Redesigning a minibinder against bacterial ferritin

The target is a bacterial ferritin: MPVKSILSRADKQIIQEAVQQELYASHLYKQVANFMQRAGYFGAQAFFSGEAKDELDHYEKHVQFMNDMGDVAEVPALPAITERPEGLEAAVQLGFDTEMALGKKYERWYRAATSEVTRQHLLQFLEIQRKSIGEYGDWLARIERAAGDECGLLIIDKEMGAN

The starting binder is: MSEADEQYREELEVAGVTLDRYIASDNASEFQLNGLEGAFQALRDRIEDPETRRKAERRLAQLRAYRARRAARR

All structures and outcomes here are model predictions, and none comes from an experiment.

The first design makes the swap A39R, at a binder alanine that rests against the target's Glu116, Val117 and Gln120. True or false: A39R is predicted to bind less tightly than the starting binder. True, and by a wide margin. The model finds no convincing way to dock it, probably because arginine cannot fit in so tight a space.

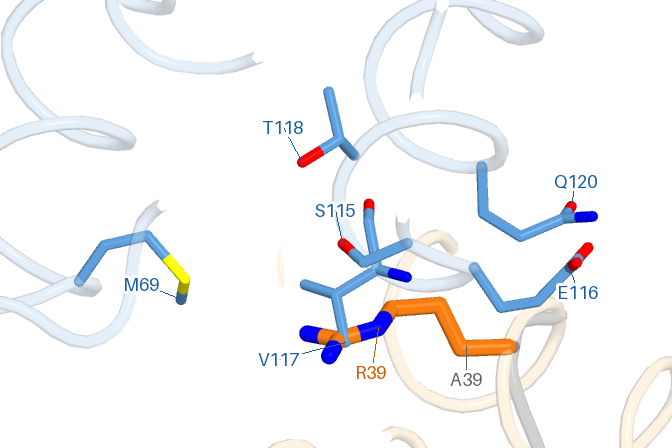
A39R is overlaid on the earlier pose near the target's Glu116, Val117 and Gln120, with the old side chain gray, the new one orange and target residues blue. Throughout, dashed lines are the polar contacts of just the one model drawn; the text counts only contacts that most of the models share.

The binder's Glu11 touches the target's Ser115, hydrogen-bonds to the backbone of Glu116 while lying near its negative charge, and forms a salt bridge with Arg119. Is E11Q predicted to strengthen or weaken binding? Neither; it stays about the same, and the swap is set aside. Glutamine keeps the Ser115 contact and backbone bond, and adds a bond to the target's Thr114 backbone. The charge seems dispensable, perhaps because attraction and repulsion offset each other.

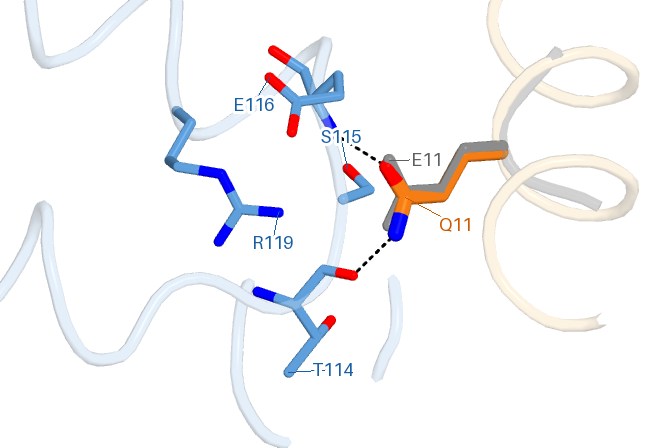
E11Q is shown with the target's Thr114, Ser115, Glu116 and Arg119.

Phe31, in the binder's second helix, lies against the target's Lys61, Gln124 and Phe125, and its backbone bonds to Gln124. Is F31A expected to bind more tightly than the best design so far? No, far less tightly. No reliable pose emerges, suggesting that the ring supplies an anchor that a methyl group cannot.

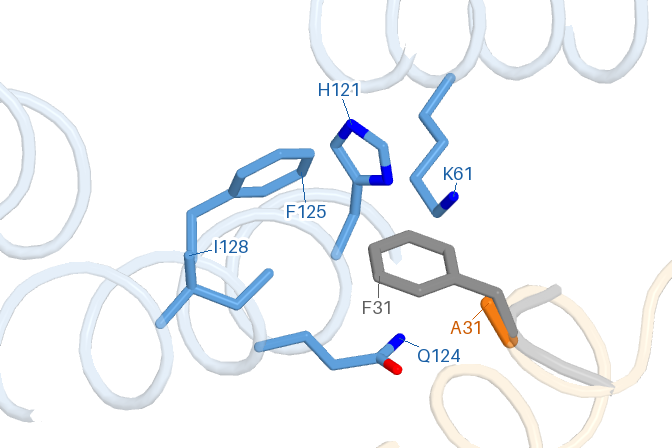
F31A is overlaid on the earlier pose beside the target's Lys61, Gln124 and Phe125.

E11Y replaces the binder glutamate that bonds to the target's Glu116 backbone and pairs with Arg119. Would you keep it or drop it? Drop it; predicted binding suffers. Tyrosine touches the target's Thr114, Ser115 and Glu116 and bonds to Arg119 and the Thr114 backbone, while binder Val14 gains contact with target Val117. The bond to the Glu116 backbone is gone, however, and may matter more than these additions.

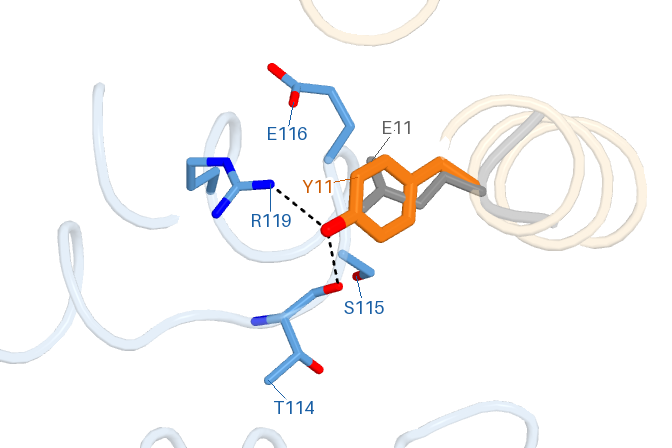
E11Y is shown among the target's Thr114, Ser115, Glu116 and Arg119.

F31N puts a small amide where the binder's ring meets the target's Lys61, Gln124 and Phe125. True or false: modelled binding is weaker than for the best design so far. True, much weaker. The binder has no dependable pose, again pointing to a need for the ring's broad nonpolar surface.

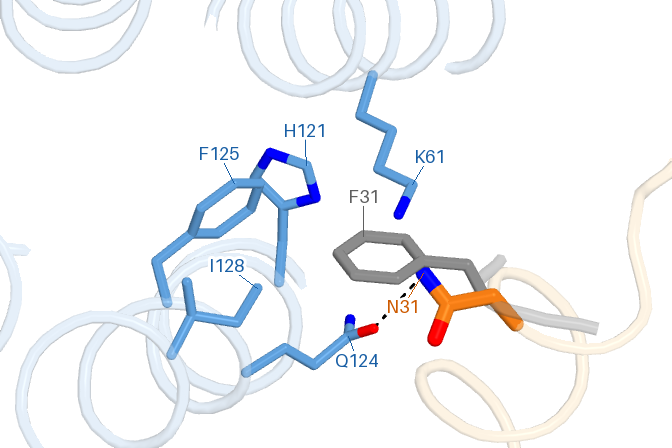
F31N appears with the target's Lys61, Gln124 and Phe125.

E11K+A39E changes both the binder glutamate paired with target Arg119 and the alanine tucked against target Glu116, Val117 and Gln120. Is the pair predicted to strengthen or weaken binding? To weaken it greatly, leaving no trustworthy pose. Binder Lys11 could repel target Arg119, and binder Glu39 could crowd and repel target Glu116, but their effects cannot be separated.

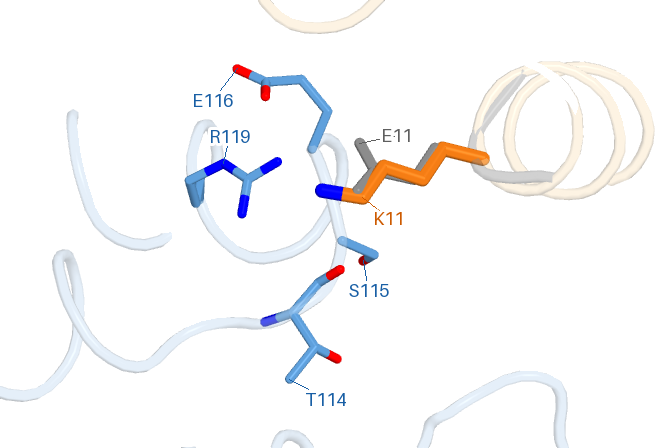
E11K is overlaid on the earlier pose near the target's Ser115, Glu116 and Arg119.

E11R alone replaces the glutamate that reaches the target's Ser115, Glu116 and Arg119. Does the model have it binding more tightly than the best design so far? No, much less tightly, and it cannot place the binder with confidence. A long, positive side chain probably sits badly beside target Arg119 and disrupts the backbone bond.

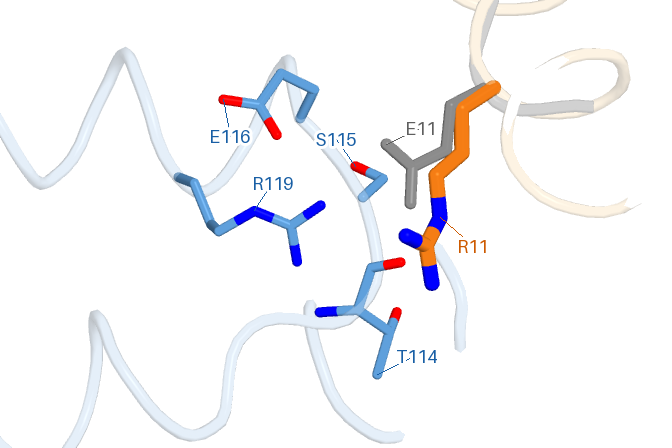
E11R is overlaid on the earlier pose beside the target's Glu116 and Arg119.

Gly35, in the binder's second helix, only grazes the target's Gln120 and Gln124. Would you keep G35T or drop it? Keep it; predicted binding improves, making this the best design so far. Threonine nestles against the target's Val117, Gln120 and His121 and hydrogen-bonds to Gln124. Binder Phe31 now reaches target His121 and binder Asn34 bonds to target Gln124, although Glu11 loses its salt bridge. Threonine likely fills a gap that glycine left open.

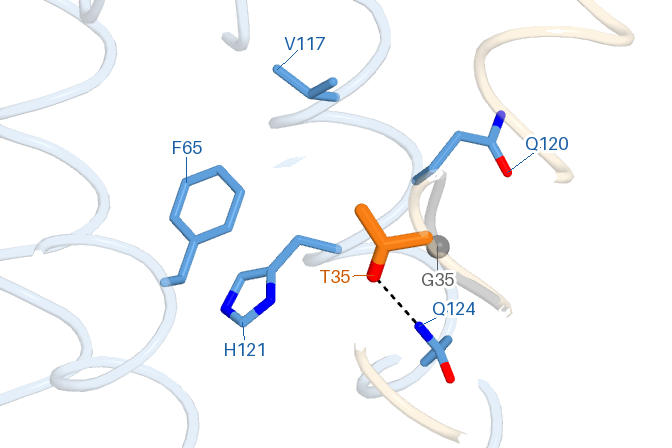
G35T is shown with the target's Val117, Gln120, His121 and Gln124.

With Thr35 carried forward, R46E reverses a binder charge that pairs with target Glu116 and lies near the similarly charged target Arg119. True or false: it is predicted to bind less tightly than the best design so far. False; the two are roughly equal, and Arg46 stays. Glutamate loses the salt bridge and sits near the target's negative Glu116. Mixed charges on this patch may leave little preference for either sign.

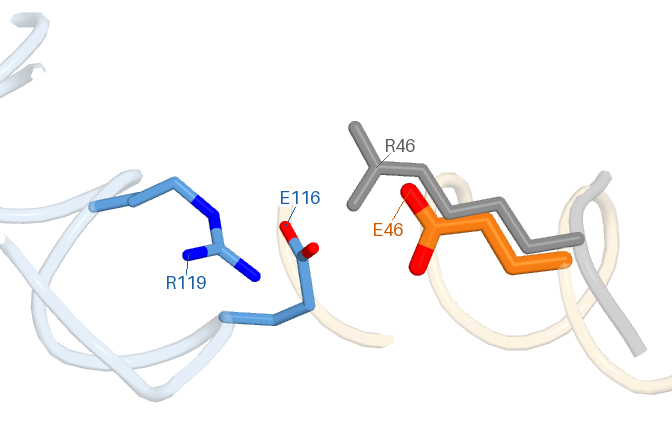
R46E is shown with the target's Glu116 and Arg119.

Binder Glu11 now touches target Ser115 and bonds to the Glu116 backbone. Is E11M predicted to strengthen or weaken binding? To weaken it sharply. Methionine keeps only the Ser115 contact. Of the replacements tried here, only glutamine is seen to preserve the Glu116 backbone bond, and only glutamine holds its ground, so that bond probably matters.

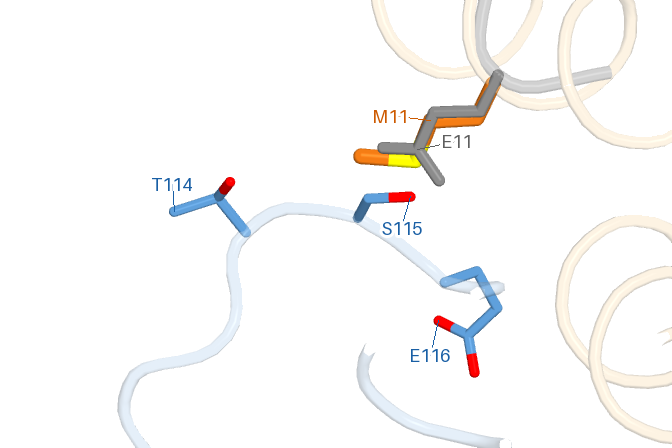
E11M appears beside the target's Thr114, Ser115 and Glu116.

F31Q replaces the binder ring that now contacts the target's Lys61, His121, Gln124 and Phe125. Is it expected to bind more tightly than the best design so far? No, less tightly. Glutamine still touches Lys61, keeps both contact and backbone bond with Gln124, and bonds to His121, but it misses Phe125. A polar bond seems a poor trade for aromatic contact.

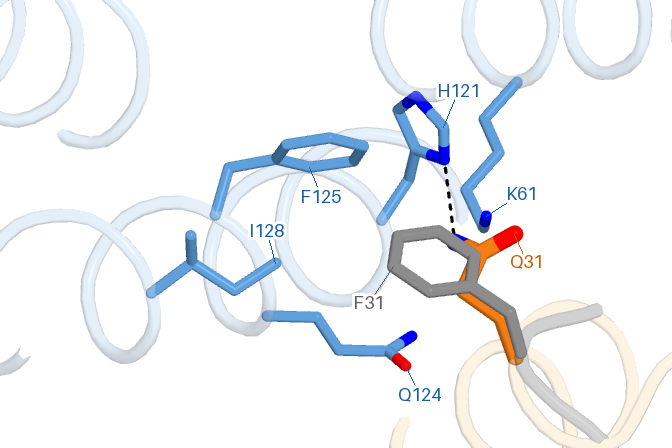
F31Q is shown with the target's Lys61, His121, Gln124 and Phe125.

Binder Gln32 leans on target Gln64 and hydrogen-bonds to target Asp68. Would you keep Q32N or drop it? Drop it; computed binding falls steeply. Asparagine, one carbon shorter, hardly reaches Gln64 and makes no bond to Asp68, suggesting that length matters here.

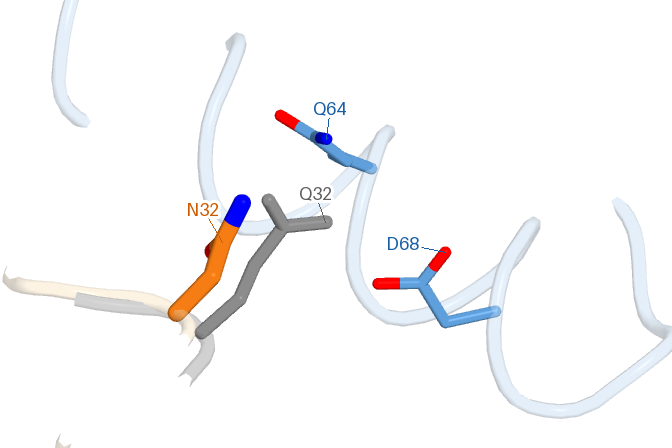
Q32N is shown with the target's Gln64 and Asp68.

Tyr22, in the binder's first helix, both touches and hydrogen-bonds to target Asp68. True or false: Y22F is predicted to bind less tightly than the best design so far. False; it binds more tightly in the model and is carried forward. The ring still rests on Asp68, without the bond. The contacts do not explain the gain, though the hydroxyl's bond may not have repaid the cost of shedding water.

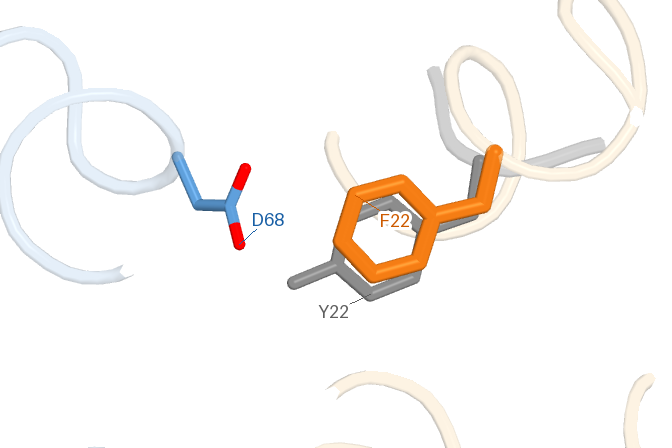
Y22F appears beside the target's Asp68.

Q32N returns, now alongside Phe22, with binder Gln32 still touching target Gln64 and bonding to Asp68. Is it predicted to strengthen or weaken binding? To weaken it severely. This time asparagine does bond to Asp68. Binder Glu11 regains its salt bridge and its closeness to the charge of target Glu116, and binder Thr18 touches target Met69, while binder Asn34 loses its bond to target Gln124. Both Q32N designs lose the snug contact with Gln64, so the Asp68 bond alone appears insufficient.

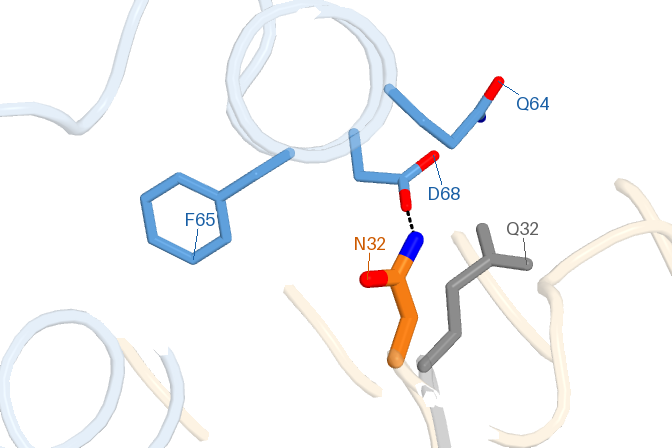
Q32N is shown with the target's Gln64, Phe65 and Asp68.

Leu63, in the binder's third helix, has no lasting contact with the target. Is L63I expected to bind more tightly than the best design so far? No, just as tightly, and it is not kept. Isoleucine also stays clear of the target, and binder Phe31 loses contact with target His121 at no evident cost.

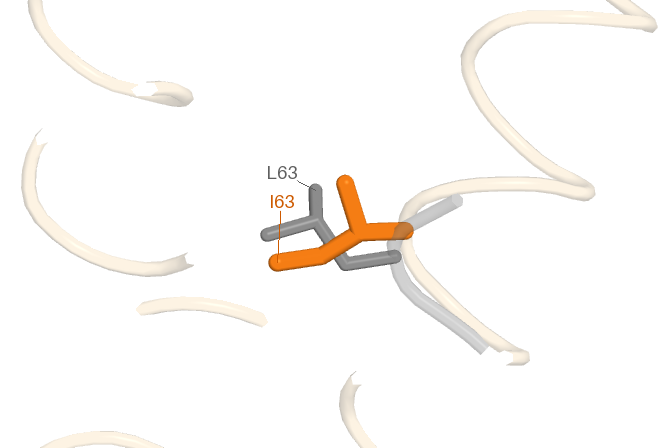
L63I is shown with no target residue close enough to draw.

V14A+R46K shrinks a binder valine touching target Ile6 and replaces the binder arginine paired with target Glu116. Would you keep the pair or drop it? Keep it; predicted binding improves, and both swaps join the best design so far. Alanine still touches Ile6. Lysine retains the salt bridge and also lies snugly against Glu116, though it remains near the target's positive Arg119. The fit may be closer, but neither swap can be credited alone.

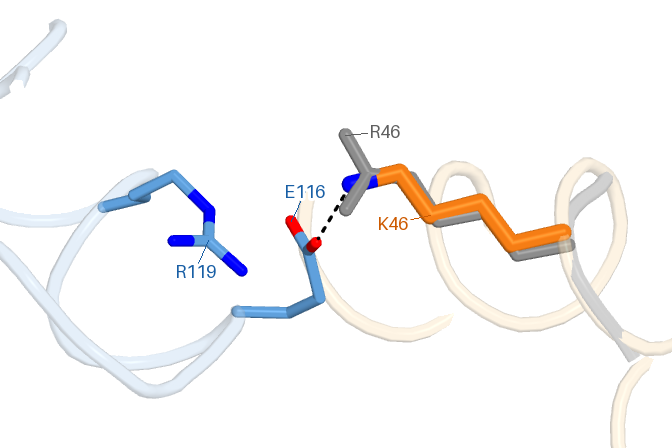
R46K is shown with the target's Glu116 and Arg119.

R64E reverses a charge in the binder's third helix, at a residue with no stable target contact. True or false: modelled binding is weaker than for the best design so far. False; it is roughly equal, and the swap is left out. Glutamate makes no stable contact either, which probably explains the tie, although binder Lys46 no longer nestles against target Glu116.

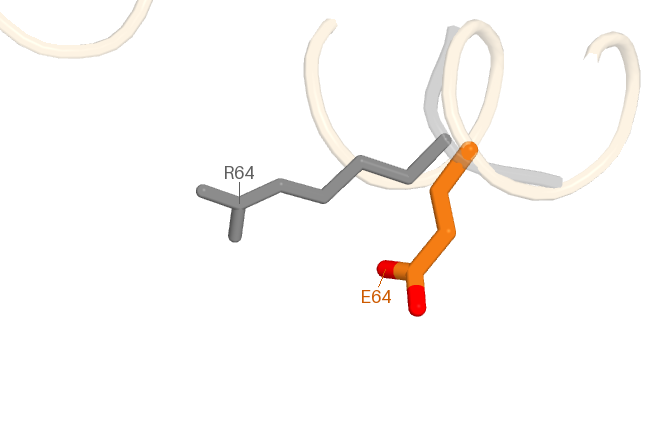
R64E is shown with no target residue within drawing range.

F31S removes the binder ring lying on the target's Lys61, Gln124 and Phe125. Is it predicted to strengthen or weaken binding? To weaken it. Serine bonds to Gln124 through both side chain and backbone, but the ring's nonpolar contacts vanish, as does binder Asn34's bond to Gln124. Once more, hydrogen bonds seem unable to replace the ring.

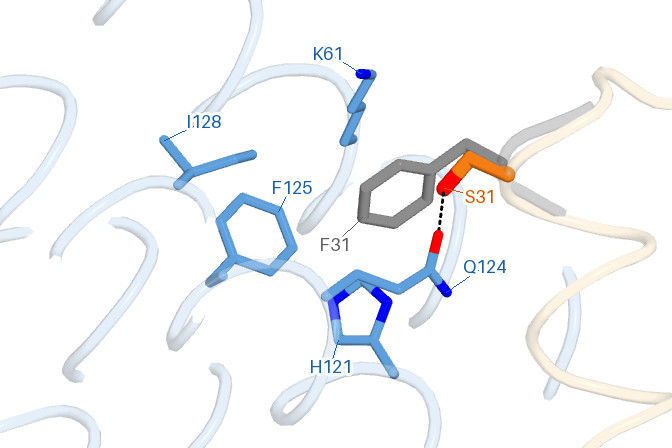
F31S appears with the target's Lys61, Gln124 and Phe125.

T52V+R67M changes two residues in the binder's third helix, neither in regular contact with the target. Is it expected to bind more tightly than the best design so far? No, about as tightly, so neither swap is kept. The new side chains also stay off the target, and binder Asn34 loses its bond to target Gln124 without apparent penalty.

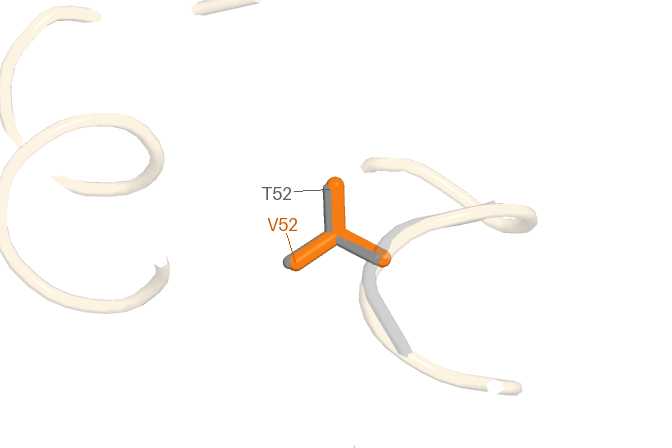
T52V is shown with no target residue near enough to draw.

The best design overall carries V14A+Y22F+G35T+R46K. Its predicted binding is far better than the starting binder's, and the model is confident in its interface.

Its sequence is: MSEADEQYREELEAAGVTLDRFIASDNASEFQLNTLEGAFQALRDKIEDPETRRKAERRLAQLRAYRARRAARR

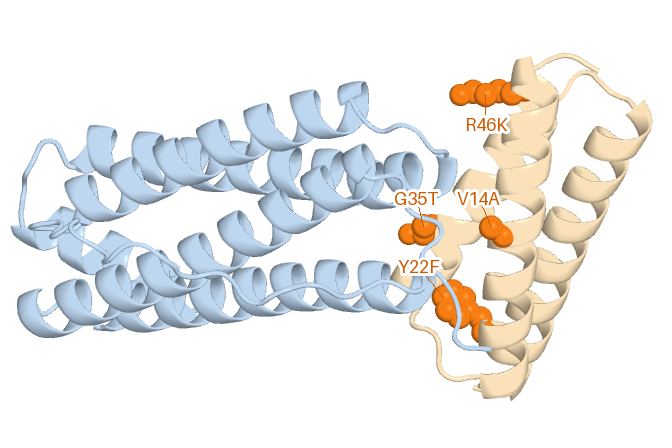
The final complex shows the target in pale blue, the binder in pale orange and the side chains changed from the start as orange spheres.

The predictions favor an interface carried mainly by the binder's second helix. They call for an aromatic ring at 31 against the target's Lys61, Gln124 and Phe125, a glutamine at 32 long enough to span target Gln64 and Asp68, a compact threonine at 35 against target Val117, Gln120 and His121, and a small residue at 39. In the first helix, they favor glutamate or glutamine at 11 to bond with the target's Glu116 backbone, and phenylalanine over tyrosine at 22. Alanine at 14 and lysine at 46 are supported only as a pair.

The swaps tried in the third helix make little predicted difference. The changes to avoid are a small or polar residue at 31, a shorter amide at 32, arginine at 39, and arginine, tyrosine or methionine at 11.